# Side-chain replacements in a minibinder for a LexA DNA-binding domain protein

The surface covered by the binder brings together the target's N-terminus, a central helical stretch and the C-terminal helix. The target is a LexA repressor DNA-binding domain-containing protein from a Bacillota bacterium, and the binder is a 74-residue helical minibinder. All structures and outcomes described here are computed rather than measured.

Target sequence: MITQIQVKILKTIKTYIEKKGYSPSLDELKKEIPLKSKEDLNGQMKSLEKLGCIKKQQSLARSIIITDQGKSLLKLLSN

Starting binder: PPSRAKELIKVALLTSGNEDFQRATIEFLPAFEKSKLSPKEGFEAFVKVMSPEFPKEVEAALETLEEKEREAAQ

The binder's first helix meets the target's Ile2, Leu76 and Leu77. Its second helix crosses from the target's Met1 and Leu51 to Ser72 and Lys75. Replacements are always in the binder, and each mutant is built on, and compared with, the running best, initially the starting design.

## E27A + L62I

Glu27, in the second helix, grazes the target's Gln69, while Leu62, in the fourth, makes no lasting target contact. The predicted change in binding is an increase, and this mutant becomes the running best. Ala27 still only grazes Gln69, and Ile62 remains clear of the target. The binder's Pro30 gains the target's Ser72, while its Leu14 loses Leu77. These shifts do not readily explain the gain.

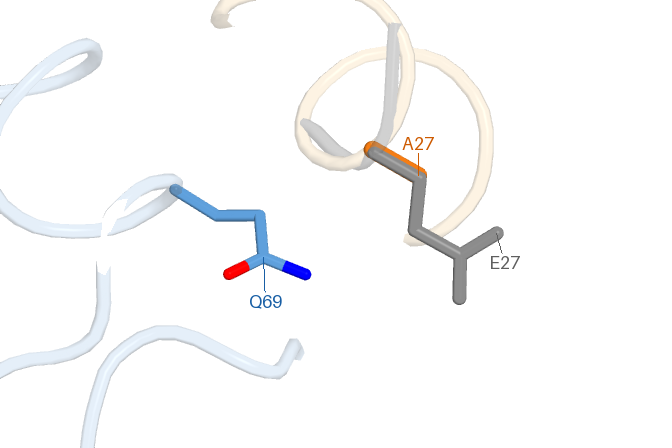
E27A beside the target's Gln69, with the old side chain gray, the new one orange and target residues blue. Throughout, dashed lines are the polar contacts of just the one model drawn; the text goes by what most predictions agree on, which may be fewer bonds.

## L14P + E33R

Leu14, in the first helix, brushes the target's Met1 and Ile2. Glu33, in the second, hydrogen-bonds to target Ser72 and forms a salt bridge with Lys75. As a result of the replacements, predicted affinity falls sharply. No reliable complex emerges. Proline may disrupt the helix, and arginine would set a positive charge against the target's lysine.

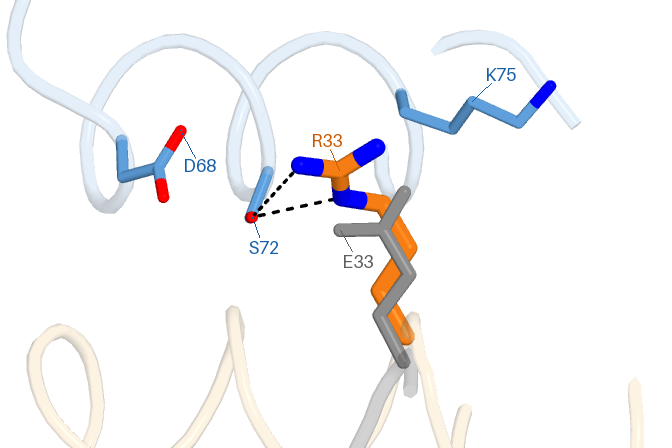
E33R with the target's Asp68, Ser72 and Lys75.

## I26G + A27G

Ile26 rests against the target's Leu51, Cys53 and Gln69, and Ala27 lightly touches Gln69. Grafting both glycines onto the running best is predicted to loosen its grip greatly. The binder's placement becomes uncertain, probably because a central hydrophobic side chain is gone and consecutive glycines destabilize the helix.

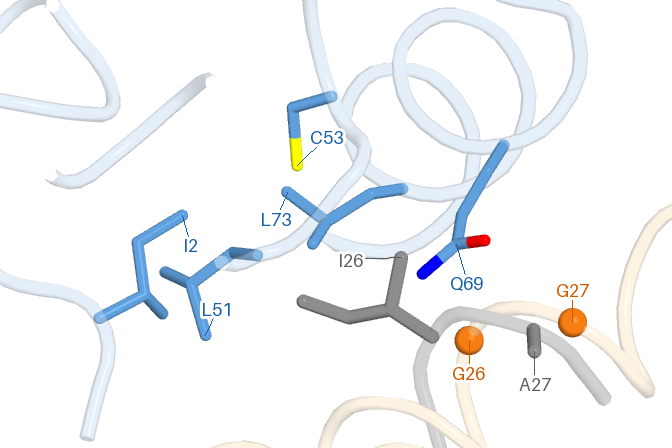
I26G + A27G with the target's Leu51, Cys53 and Gln69.

## E19Q + L29M

Glu19 skims the target's Lys50 and Leu51, while Leu29 lies against Ser72, Leu73 and Leu76. The computed change in binding is a large decrease. Gln19 skims only Leu51, and Met29 keeps leucine's partners. The binder's Leu14 regains target Leu77, but its Pro30 loses Ser72 and its Glu33 loses the bridge to Lys75. These lost contacts, or the removal of a negative charge near target Lys50, may contribute.

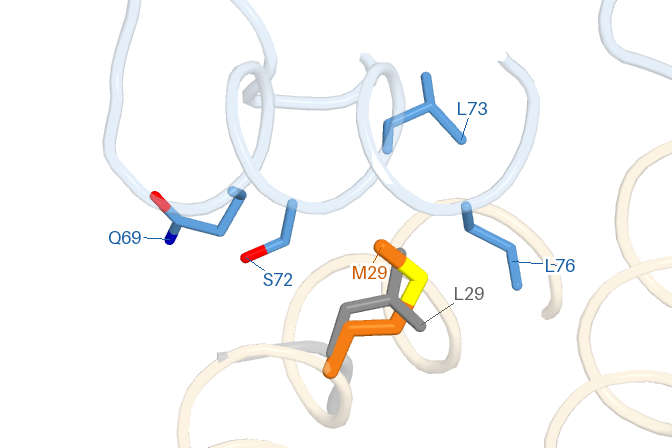
L29M with the target's Ser72, Leu73 and Leu76.

## Q22Y + E33G

Gln22 lies against the target's Met1 and hydrogen-bonds to its backbone, while Glu33 holds target Ser72 and Lys75. With these replacements, predicted affinity drops steeply. Tyr22 gives up the hydrogen bond but reaches target Met1, Ile2 and Leu51, and the binder's Glu19 gains a salt bridge to Lys50. Gly33 has no lasting partner, a loss that plausibly outweighs the additions.

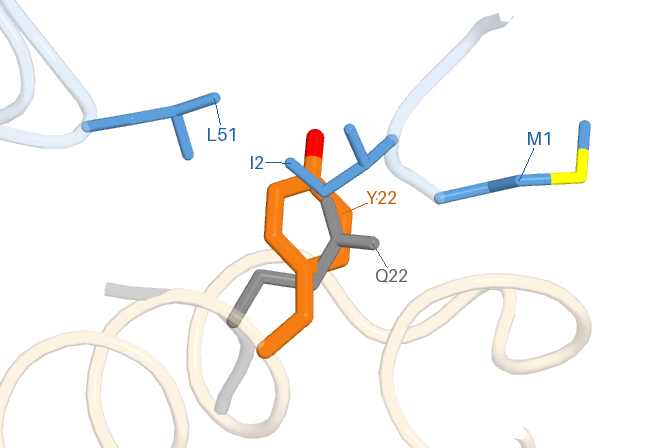
Q22Y with the target's Met1, Ile2 and Leu51.

## K10Q + I26R

Lys10, in the first helix, lies along the target's Leu76 and Leu77, and Ile26 covers Leu51, Cys53 and Gln69. Adding this pair to the running best weakens its modelled grip severely. No dependable pose is found. Burying a charged arginine in a largely nonpolar site is a likely cost, though Gln10 may share the blame.

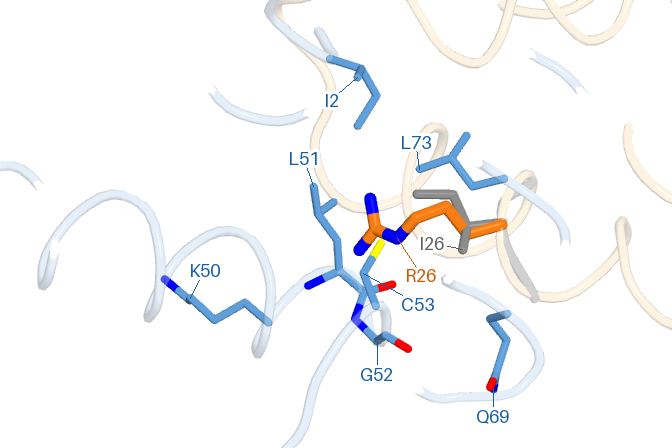
I26R, laid onto the earlier design's pose, with the target's Leu51, Cys53, Gln69 and Leu73.

## L29M + P30I

Leu29 contacts the target's Ser72, Leu73 and Leu76, and Pro30 sits against Asp68, Gln69 and Ser72. The predicted effect on binding is a large decrease. The complex cannot be modelled with confidence. Isoleucine may crowd a polar patch, but Met29 has already appeared in another poorly faring mutant.

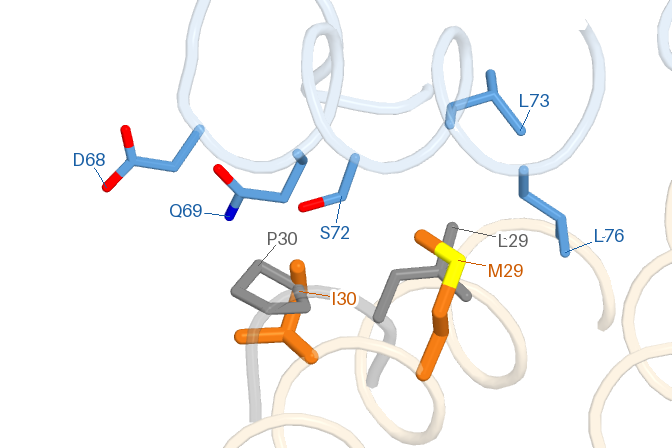
L29M + P30I with the target's Asp68, Gln69, Ser72, Leu73 and Leu76.

## L13R + P30Q

Leu13, in the first helix, packs against the target's Ile2, and their backbones are hydrogen-bonded. Pro30 meets target Asp68, Gln69 and Ser72. As a result of these changes, expected affinity falls greatly. The binder finds no convincing position. Arginine seems ill suited to the nonpolar Ile2, and glutamine needs more room than proline.

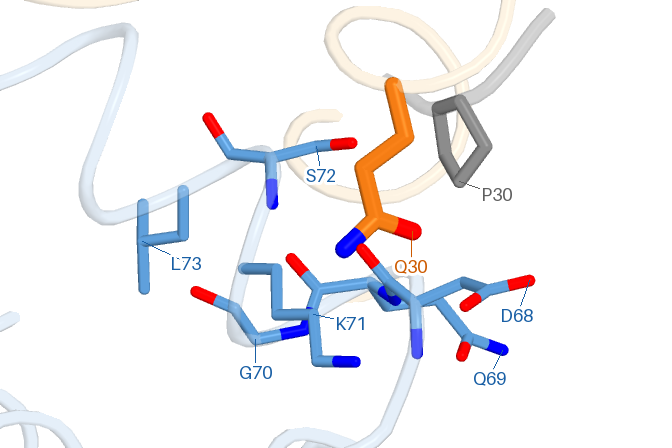
P30Q, laid onto the earlier design's pose, with the target's Asp68, Gln69 and Ser72.

## P2S + L29V

Pro2, in the opening loop, has no stable partner, whereas Leu29 spans the target's Ser72, Leu73 and Leu76. Grafting the pair onto the running best loosens its predicted grip considerably. Ser2 just reaches target Asn79, Val29 retains only Ser72, and the binder's Pro30 loses Asp68. Valine appears too short to reach the target's leucines.

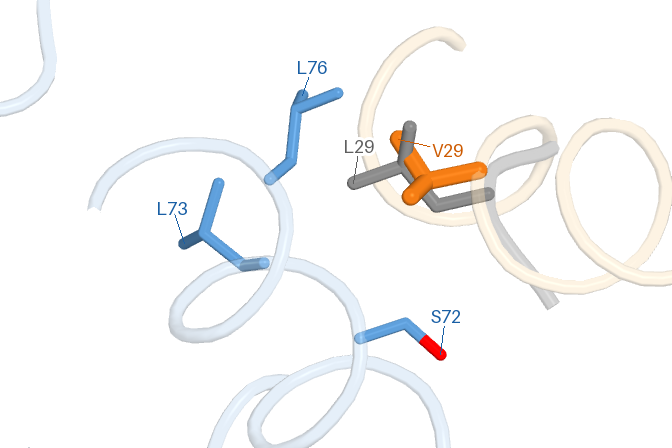
L29V with the target's Ser72, Leu73 and Leu76.

## K10P + E33R

Lys10 rests on the target's Leu76 and Leu77, and Glu33 bonds to Ser72 and Lys75. The modelled change in binding is a steep decline. No trustworthy pose remains. Here too, a proline within the first helix accompanies a charge reversal, and either could be responsible.

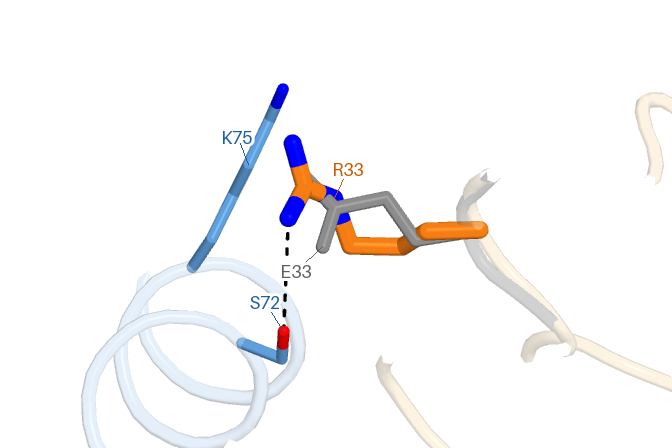
E33R with the target's Ser72 and Lys75.

## Q22K + A27E

Gln22 engages the target's Met1 through packing and a backbone hydrogen bond, and Ala27 grazes Gln69. In consequence of these replacements, predicted affinity decreases. Lys22 and the restored Glu27 preserve those contacts, but the binder's Arg23 loses a hydrogen bond to the backbone of target Lys50. Lysine may also be repelled by the target's N-terminal amine.

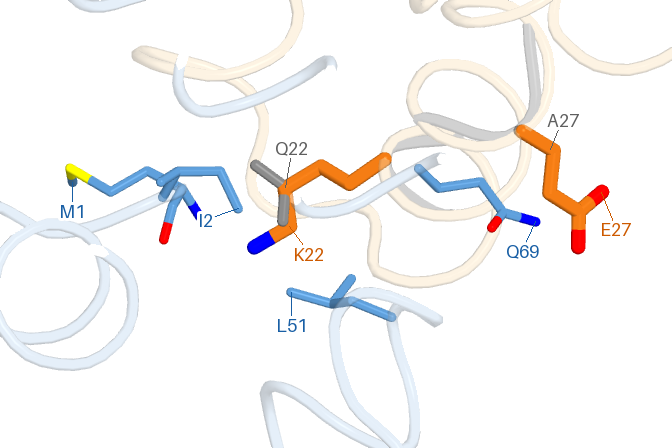
Q22K + A27E with the target's Met1, Ile2, Leu51 and Gln69.

## A27Y + P30V

Ala27 is at the edge of the target's Gln69, and Pro30 contacts Asp68, Gln69 and Ser72. Placing these replacements on the running best loosens its computed grip. Tyr27 packs against Gln69, while Val30 loses Ser72. The binder gains contacts elsewhere, including a salt bridge from its Lys34 to target Asp68. However, its Ile9 leaves target Leu76, its Ile26 leaves Leu51, and its Gln22 loses the hydrogen bond to Met1. The added bulk may shift the binder.

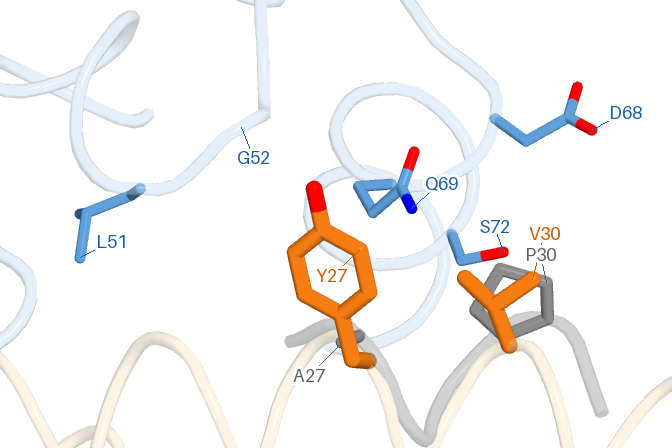
A27Y + P30V with the target's Asp68, Gln69 and Ser72.

## K10L + I26V

Lys10 touches the target's Leu76 and Leu77, and Ile26 touches Leu51, Cys53 and Gln69. The predicted change in binding is a large loss. Leu10 keeps only Leu76, Val26 keeps only Gln69, and the binder's Pro30 loses target Ser72. Both new side chains are shorter, which probably leaves nonpolar target surface uncovered.

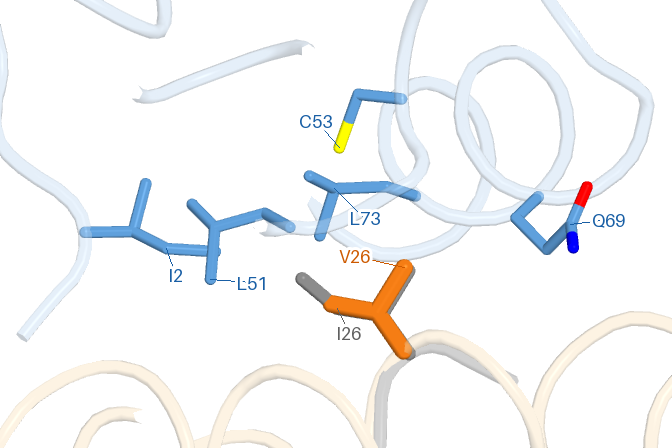
I26V with the target's Leu51, Cys53 and Gln69.

## P2N + P30K

Pro2 makes no persistent contact, and Pro30 lies against the target's Asp68, Gln69 and Ser72. As a result of the pair, modelled affinity decreases. Asn2 brushes target Leu76 and Asn79, and Lys30 loses Ser72. The binder's Ile26 trades target Leu51 for Leu73, and its Gln22 and Arg23 lose their hydrogen bonds to the target backbone. As with valine, replacing Pro30 may reseat the second helix.

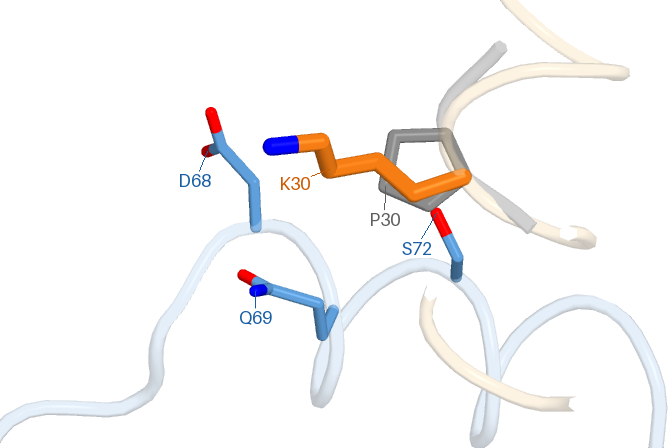
P30K with the target's Asp68, Gln69 and Ser72.

## K10Y + E33Q

Lys10 packs along the target's Leu76 and Leu77, while Glu33 pairs with Ser72 and Lys75. Grafting these onto the running best is expected to loosen its grip greatly. Tyr10 keeps both leucines and hydrogen-bonds to the Leu76 backbone. Gln33 still bonds to Ser72 but cannot form a salt bridge, suggesting that charge matters here. The binder's Ile9 and Ile26 also lose target Leu76 and Leu51, respectively.

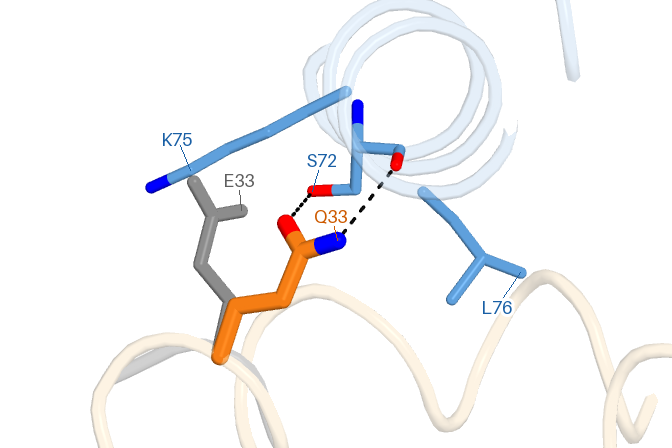
E33Q with the target's Ser72, Lys75 and Leu76.

## L13M + E33D

Leu13 holds the target's Ile2 by side chain and backbone, and Glu33 links to Ser72 and Lys75. The computed effect on binding is a large decrease. Met13 preserves leucine's contacts, and the binder's Pro30 loses target Ser72. Asp33 keeps the hydrogen bond to Ser72 but not the bridge to Lys75, so reach seems to matter alongside charge.

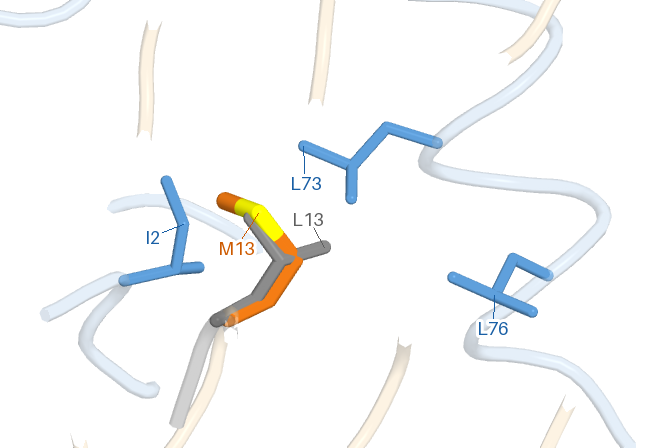
L13M with the target's Ile2, Leu73 and Leu76.

## D20E + Q22L

Asp20, in the second helix, has no lasting target contact, and Gln22 packs against the target's Met1 and bonds to its backbone. As a result of these replacements, predicted affinity increases, and the mutant becomes the running best. Glu20 stays clear of the target, while Leu22 keeps the packing without the hydrogen bond. The binder's Leu13 and Ile26 now reach target Leu73, and its Leu14 regains Leu77. Leucine may suit the nonpolar methionine, and both new residues favor helices, so the credit cannot be divided.

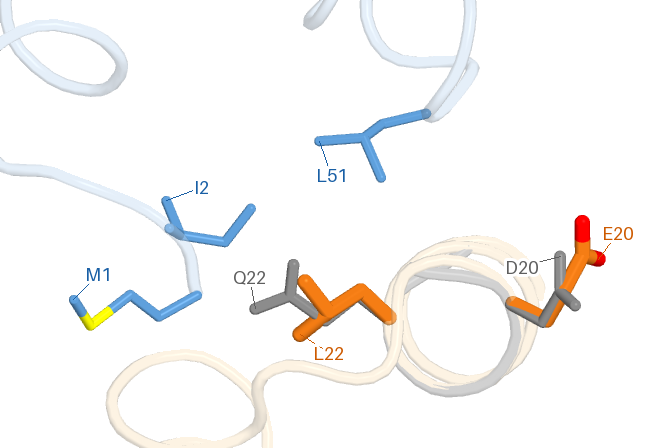
D20E + Q22L with the target's Met1, Ile2 and Leu51.

## L14M + E33L

Leu14 now rests on the target's Leu77, and Glu33 bonds to Ser72 and Lys75. Grafting this pair onto the running best loosens its predicted grip severely. Met14 only skims target Met1, Ile2 and Leu77. Leu33 touches Ser72 and Lys75 without bonding, and the binder's Leu13 and Ile26 lose target Leu73. Both polar anchoring and nonpolar packing appear to suffer.

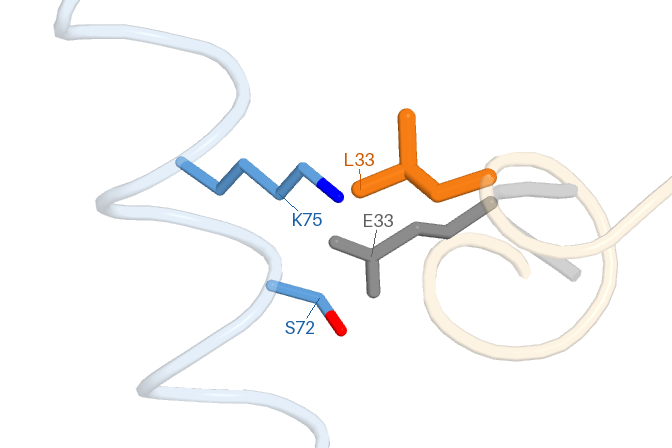
E33L with the target's Ser72 and Lys75.

## L13H + L14I

Leu13 contacts the target's Ile2 and Leu73, with a backbone hydrogen bond to Ile2, and Leu14 contacts Leu77. The predicted change in binding is a large decrease. No reliable arrangement is obtained. Polar histidine probably suits this hydrophobic patch poorly, and beta-branched isoleucine may fit less well than leucine.

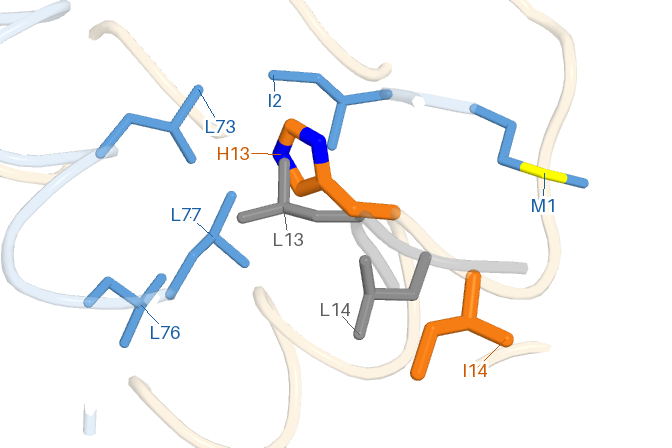
L13H + L14I with the target's Ile2, Leu73 and Leu77.

## The final design and what the target favors

The best design overall carries D20E + Q22L + E27A + L62I. It is predicted to bind far better than the starting design, with a confidently modelled interface.

Final binder: PPSRAKELIKVALLTSGNEEFLRATIAFLPAFEKSKLSPKEGFEAFVKVMSPEFPKEVEAAIETLEEKEREAAQ

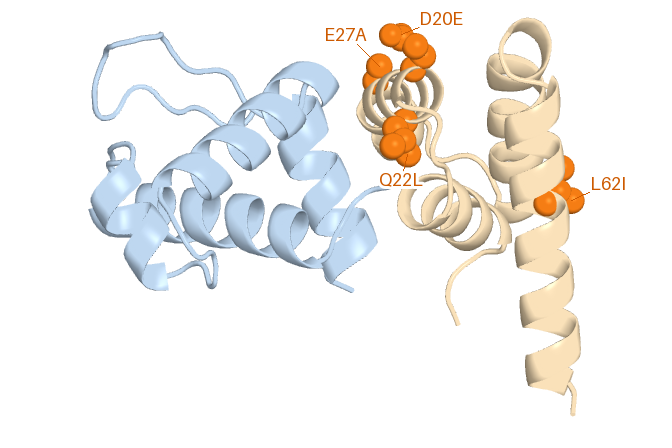
The final complex, with the target pale blue, the binder pale orange and side chains that differ from the start as orange spheres.

Because replacements come in pairs, preferences at single positions remain inferences. The predictions favor a nonpolar center, with binder Leu13, Leu14, Ile26 and Leu29 covering the target's Ile2, Leu51, Cys53, Leu73, Leu76 and Leu77. Beside it, they favor Leu22 against target Met1 and the long Lys10 along Leu76 and Leu77. Backbone hydrogen bonds from binder Leu13 and Ser16 hold the target's N-terminus.

At the polar edge, the predictions favor compact Ala27 and Pro30 near target Gln69. They also favor Glu33, which has both the charge and the length to engage target Lys75 while bonding to Ser72. They argue against shortening the side chain at binder position 26 or 29, placing polar or charged groups at 13 or 26, introducing helix-breaking residues at the interface, and replacing Glu33, even with aspartate or glutamine.